# Fitting a helical minibinder to a DUF370 domain

How do you bind a surface that is greasy in one place, polar in the next and charged around the edges? That is the problem at this site on a DUF370 domain-containing protein from Bacillota. Leucines and a phenylalanine sit among hydroxyl groups, basic side chains and an acidic loop. Covering a hydrophobic group can pay well, but covering a polar one costs it its water, and the binder must offer something in return.

Here is the target: MFIHLSNNESVSEKNIVGIFNLETASMQSDTREFLKQKQKELRTVSLGDDIPEAFVLCDDEYAETVYFTCISAKALAKRGQKAL

And here is our starting minibinder, 93 residues long: HRRRRMLRRMILLIAITILSAMRGMSPDEQRAFLRRFVRRLLRRVLDDDDDDESEKRRKRRIADEIYDAFVNDLDVPPPQAELIREALDEVVA

The binder lays its first helix across the target's helices and strands. Its second helix meets the acidic loop, and the end of its third reaches the target's lysines. In each round, a script makes two swaps in the best design so far. All the structures we discuss are models, and the effects on binding are estimates that no experiment has tested.

## R9D/F37M

The binder carrying R9D/F37M is predicted to associate more favorably than the starting design. In the first helix, the old R9 only grazes target S26, M27 and R32, the last a fellow positive charge. D9 rests against S26 and forms a salt bridge with R32.

In the second helix, M37 keeps the phenylalanine's contacts with target D50 and I51 but lets go of D49. Elsewhere, binder L19 reaches target Q39 and binder F33 leaves D49. The charge reversal is an appealing explanation, though we cannot separate the swaps. We carry both forward.

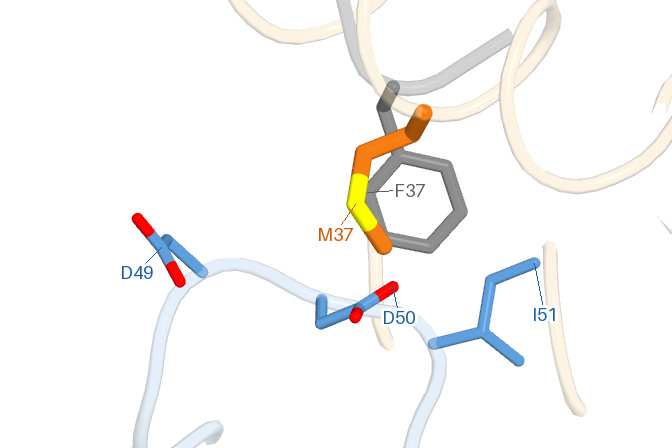
F37M beside target D49, D50 and I51, with the old side chain in gray, the new one in orange and target residues in blue. Throughout, dashed lines are the polar contacts of just the one model drawn; the text follows the consensus of the predictions, so the two can differ.

## M10N/D75P

Versus the best design so far, M10N/D75P is predicted to bind worse. Binder M10 lies against target L22 and E23, which the shorter, polar asparagine merely brushes. Proline at loop position 75 gives up the salt bridge to target K40, and the bridges from binder R44 to target D50 and binder D73 to target K36 also go. Lost packing and lost charge pairing could both contribute. We keep neither swap.

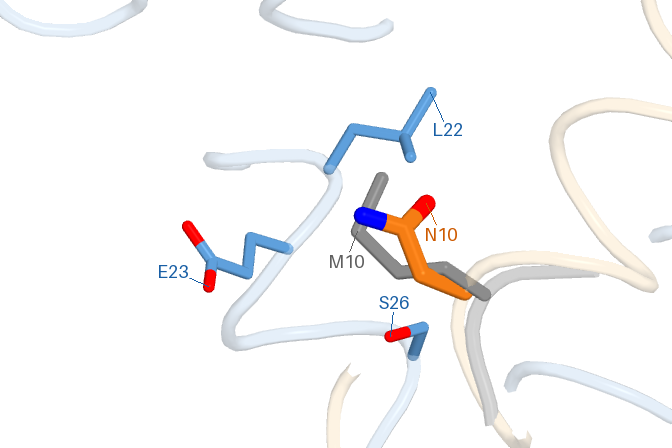
M10N with target L22, E23 and S26.

## S20Y/D75A

With S20Y/D75A, we expect binding to fall sharply, and we drop the pair. Binder S20 is a small first-helix residue that hydrogen-bonds to target T44 on a strand. Tyrosine may be too large for that space, while alanine at 75 cannot pair with target K40. The model finds no reliable placement for this binder, so those explanations rest on the old contacts alone.

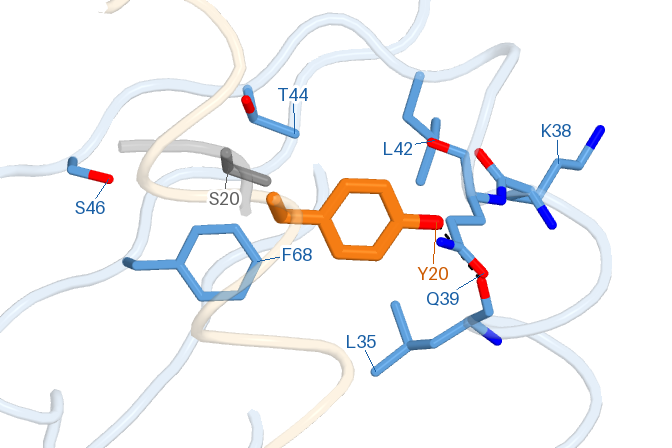
S20Y amid target residues including Q39, L42, T44, S46 and F68.

## S20M/R23K

For S20M/R23K, association is strongly disfavored in the prediction, and this pair goes too. Binder S20 and R23 both hydrogen-bond to target T44, with the arginine also reaching its backbone and leaning on L42. Methionine removes the hydroxyl. Lysine preserves the charge but has less reach and fewer hydrogen-bond donors. Disrupting this polar cluster is a plausible cause, although the new complex is too uncertain to inspect.

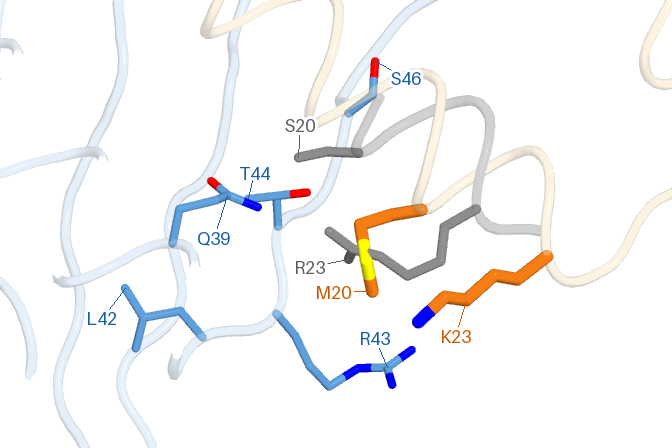
S20M/R23K near target Q39, L42, R43, T44 and S46.

## A21L/R40Q

A21L/R40Q is computed to bind far worse than the best design so far, and we discard it. Binder A21 sits at the fringe of target S46, where leucine adds bulk. In the second helix, R40 forms a salt bridge with target D50 and a hydrogen bond to the backbone of D49; glutamine cannot supply that charge. Without a trustworthy new structure, we cannot say which change matters.

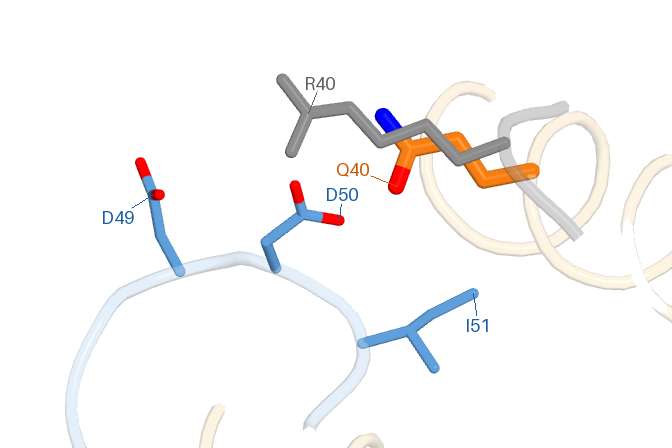
R40Q beside target D49, D50 and I51.

## R23L/L41A

Once we introduce R23L/L41A, predicted binding drops steeply. Leucine at 23 makes no lasting contact with the target, giving up the arginine's hydrogen bonds to T44 and its packing against L42. Binder position 41 only skims target I51, whether it is leucine or alanine. The contacts therefore point toward R23, though the shorter A41 might also loosen the binder's own fold. We retain both original residues.

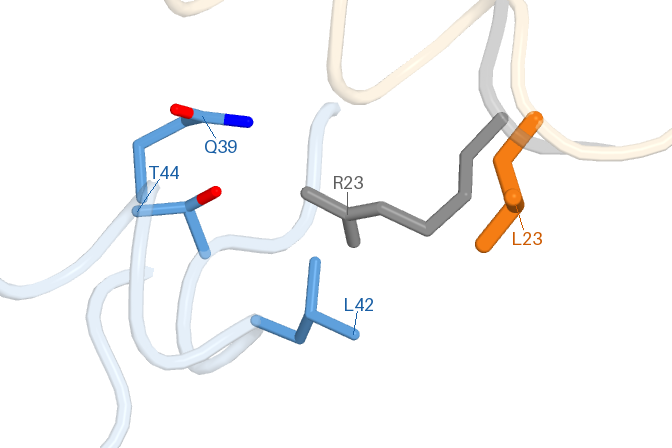
R23L with target Q39, L42 and T44.

## I16V/T17I

The model strongly disfavors the binder carrying I16V/T17I. Binder I16 spans target L35, K36, Q39 and F68. Valine, just one carbon smaller, reaches only Q39 and F68. I17 preserves the threonine's backbone hydrogen bond with target S46 and its packing against P52 and F68, but puts a nonpolar group where a hydroxyl was. Binder D9 also slips off target S26. An underfilled hydrophobic patch seems a likely contributor, and we set the pair aside.

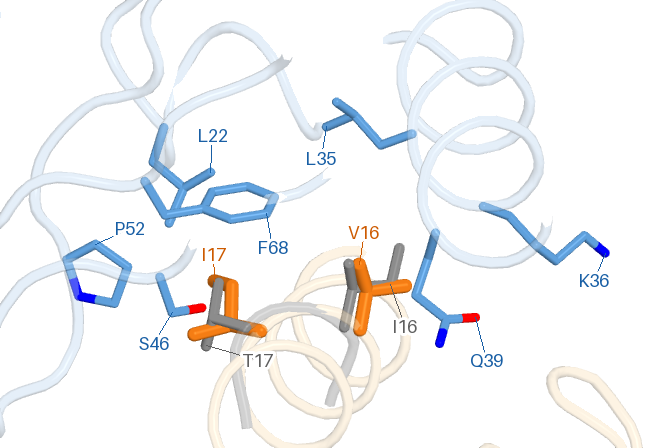
I16V/T17I against target residues including L35, K36, Q39, S46, P52 and F68.

## M10K/L74A

Against the best design so far, M10K/L74A has weaker predicted binding and is not kept. K10 gains a salt bridge to target E23 but gives up the methionine's packing against L22. In the third helix, A74 scarcely reaches target K36, which the leucine covered.

The surroundings shift too. Binder S20 gains contacts with target S46 and F68, but binder I16 loses F68, and binder D48 approaches the like-charged target E23. Apparently the new salt bridge cannot make up for everything else.

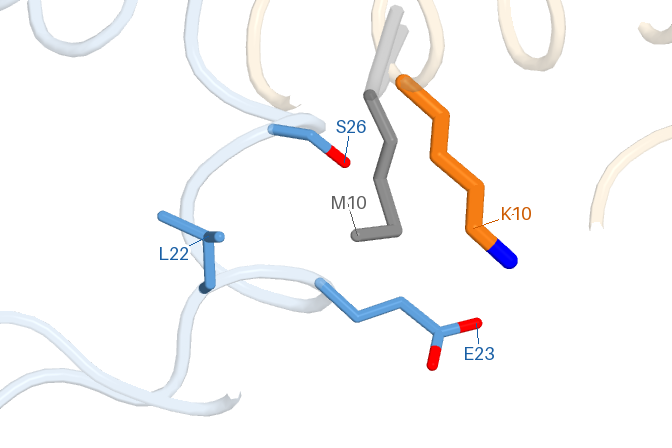
M10K near target L22, E23 and S26.

## L13A/D75F

With L13A/D75F, expected binding decreases greatly. Binder L13 nestles among target L22, S26, R32 and L35, and alanine holds on to L22 alone, probably leaving a gap in the middle of the interface. F75 surrenders the salt bridge to target K40 and finds no steady partner for its ring. Binder D9 also loses its contact with target S26. Neither swap stays.

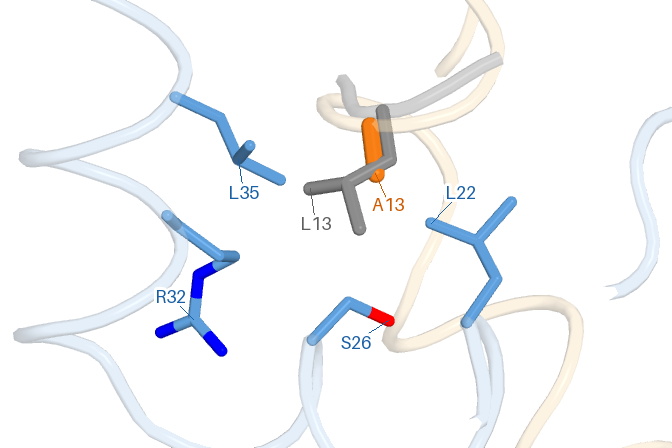
L13A among target L22, S26, R32 and L35.

## M6I/L12G

For M6I/L12G, the modeled association is less favorable, so we leave it behind. Isoleucine at 6 touches target E23 just as methionine does. Glycine at 12, however, removes the side chain that lay along target R32 and K36, and the bridge from binder D73 to K36 disappears. Binder M37 does pick up target D49. Remember that arginine and lysine have long carbon stems, which a leucine can cover. Losing that cover, or weakening the helix with glycine, could explain the result.

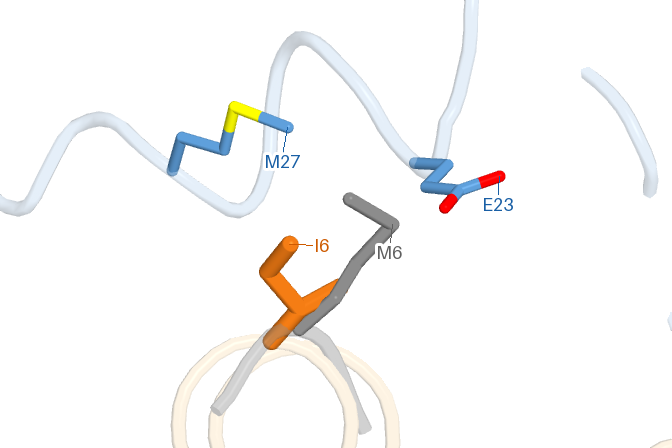
M6I with target E23 and M27.

## A21R/F33Y

A21R/F33Y is predicted to bind about as well as the best design so far. Where alanine hardly reached target S46, R21 lies against it and forms a salt bridge with D49. Y33, in the second helix, brushes S46, whereas the phenylalanine had no stable target contact. These additions bring no clear gain, perhaps because exposed polar groups are already well served by water. We stay with the existing design.

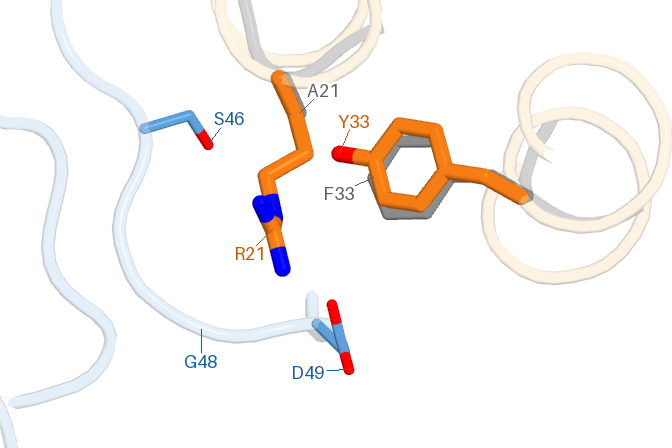
A21R/F33Y beside target S46, G48 and D49.

## R8G/M10F

With R8G/M10F, binding is expected to increase, and this becomes the best design so far. Binder position 8 has no persistent target contact before or after. F10 meets the same target residues as methionine, L22 and E23, and its broad, rigid ring may cover them better.

Meanwhile, binder R44 leaves target D50 and I51 for a salt bridge with E23, and binder M6 loses its contact with E23. The ring is a plausible source of the gain, but an indirect effect of G8 remains possible.

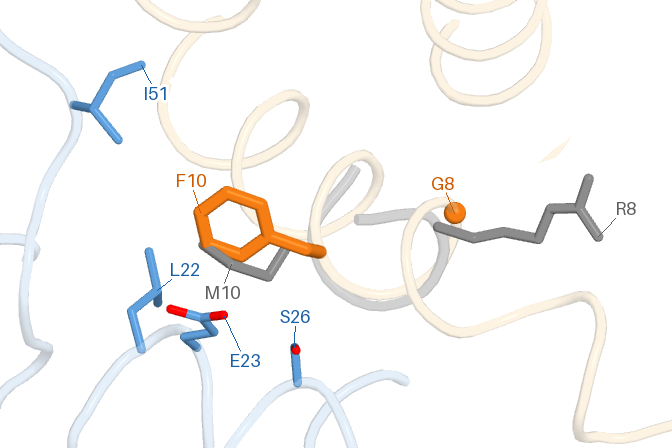
R8G/M10F with target L22, E23, S26 and I51.

## F10Y/R40F

The binder carrying F10Y/R40F is disfavored in the prediction, and we pass on it. Y10 keeps target E23 but loses L22, so even an added hydroxyl may change how the ring sits. F40 rests against target D50 and I51, without the arginine's salt bridge to D50 or hydrogen bond to the D49 backbone. Binder R44 returns from target E23 to D50 and I51, which apparently does not compensate.

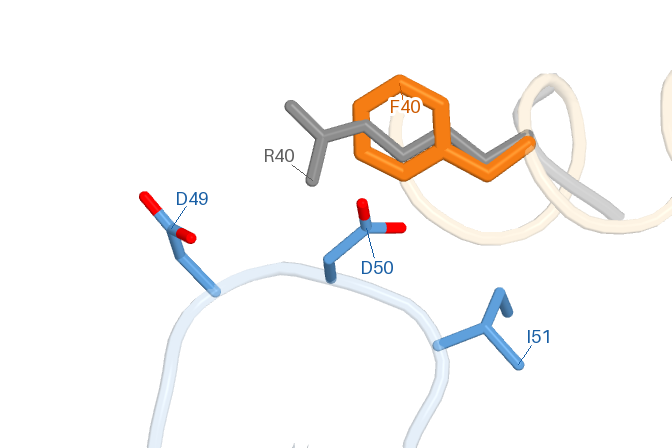
R40F beside target D49, D50 and I51.

## I16N/S20F

Versus the best design so far, I16N/S20F is computed to bind much worse, with no dependable bound arrangement. Asparagine puts a polar amide where isoleucine covered target L35 and F68. Phenylalanine puts a large ring where serine hydrogen-bonded to target T44 and its backbone. Either mismatch could be enough, and we reject the pair.

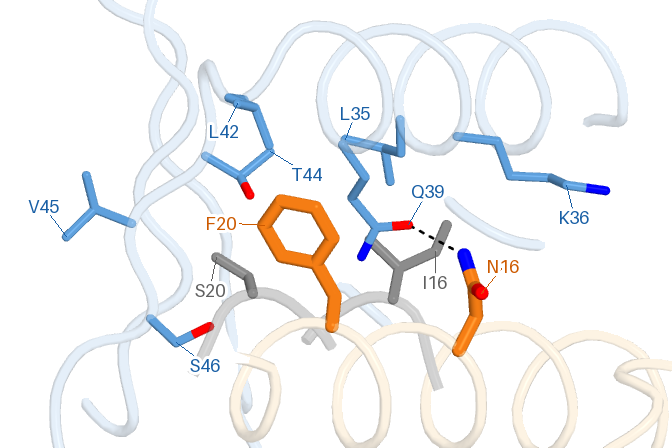
I16N/S20F among target residues including L35, K36, Q39, T44 and S46.

## D9R/L19Y

Once D9R/L19Y is in place, expected binding declines sharply. R9 still touches target S26 and R32, but the salt bridge becomes a meeting of positive charges. Y19 contacts target Q39 as leucine did, while neighboring binder S20 loses its packing against target T44 and its hydrogen bond to that backbone. Both repulsion and displacement may contribute. We keep D9 and L19.

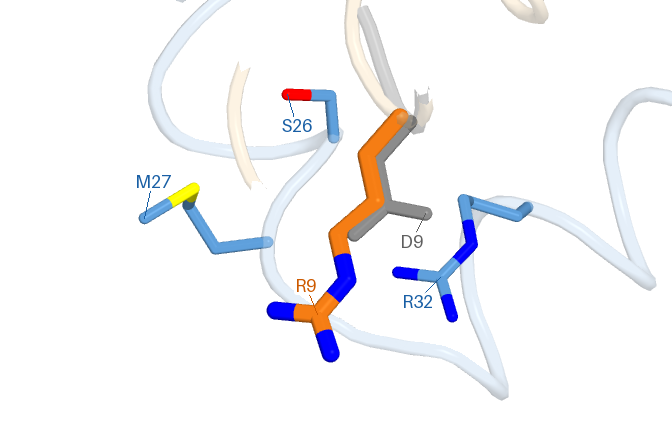
D9R with target S26, M27 and R32.

## D9R/L74R

For D9R/L74R, predicted association is heavily disfavored, and we discard it. Arginine again replaces the partner of target R32, and another arginine replaces the leucine lying against target K36. Positive charge added opposite a basic surface is a reasonable suspect, but the model cannot place this binder with confidence. The starting design does dock with R9, so we should not blame that residue alone.

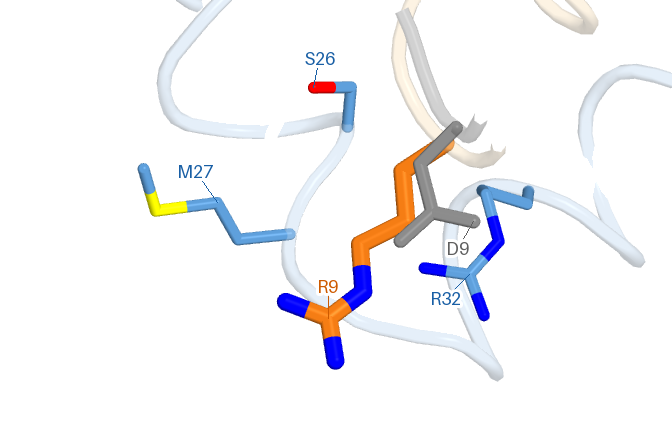
D9R near target S26, M27 and R32.

## L13H/I16L

L13H/I16L binds far worse in the model than the best design so far. H13 hydrogen-bonds to the backbone of target L22 and touches M27, but abandons the leucine's contacts with S26, R32 and L35. L16 retains target L35, Q39 and F68 while losing K36.

Binder T17 also loses its backbone hydrogen bond with target S46. New links appear, including binder D73 to target R32 and binder R36 to the target D49 backbone, yet they seem a poor exchange for the original fit. We take neither swap.

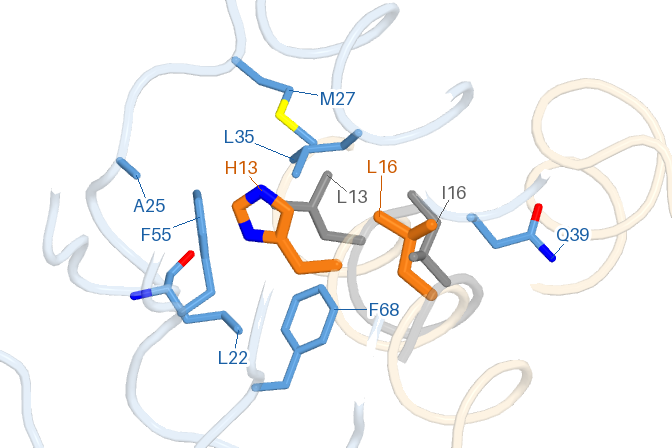
L13H/I16L against target residues including L22, M27, L35, Q39 and F68.

## M6R/T17N

With M6R/T17N, we expect binding to increase, and we keep both swaps. R6 preserves the contact that methionine now makes with target M27 and adds a salt bridge to E23. N17 still lies against target P52 and F68, and its side chain hydrogen-bonds to S46, where the threonine's bond involved backbone. Binder S20 loses its bond to the target T44 backbone but keeps the one to the side chain. Each swap offers a plausible polar match, and we cannot divide the credit.

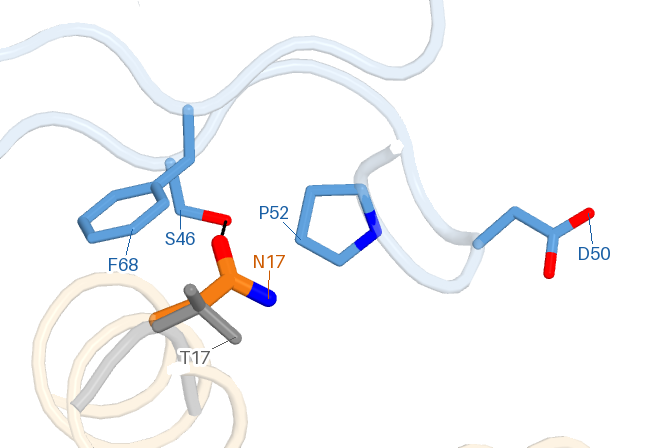
T17N with target S46, D50, P52 and F68.

## What this target wants from a binder

The best design overall carries M6R/R8G/R9D/M10F/T17N/F37M. Its modeled interface is confident, and it is predicted to bind far better than the starting design.

Here is its sequence: HRRRRRLGDFILLIAINILSAMRGMSPDEQRAFLRRMVRRLLRRVLDDDDDDESEKRRKRRIADEIYDAFVNDLDVPPPQAELIREALDEVVA

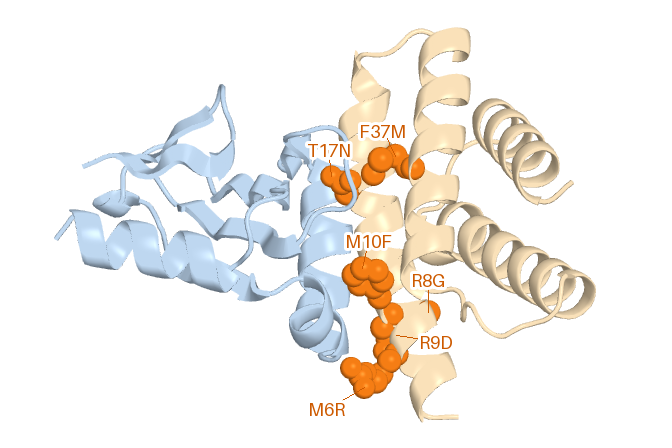
The whole final complex, with the target in pale blue, the binder in pale orange and the side chains that differ from the start as orange spheres.

Because the swaps come in pairs, our lessons about single positions are inferences. The predictions favor a well-filled hydrophobic face on the binder's first helix. F10 covers target L22, L12 lies along target R32 and K36, L13 fits between target L22 and L35, and I16 spans target L35 and F68. Variants that shrink these residues or make them more polar all fare worse.

Along the target's strands, the predictions favor precise hydrogen bonding: asparagine at 17 for target S46, a small serine at 20 for target T44, and arginine at 23 for T44 and its backbone. Every variant with a bulky residue at 20 loses its modeled placement.

Around the rim, they favor matched charges. Binder D9, D73 and D75 meet target R32, K36 and K40, while binder R6, R40 and R44 meet target E23, D50 and E53. Binder L74 and M37 add packing against target K36 and I51.

So the models advise against hollowing out the hydrophobic face, crowding target T44, or adding positive charge opposite target R32 and K36. They favor a new salt bridge most when the packing around it survives.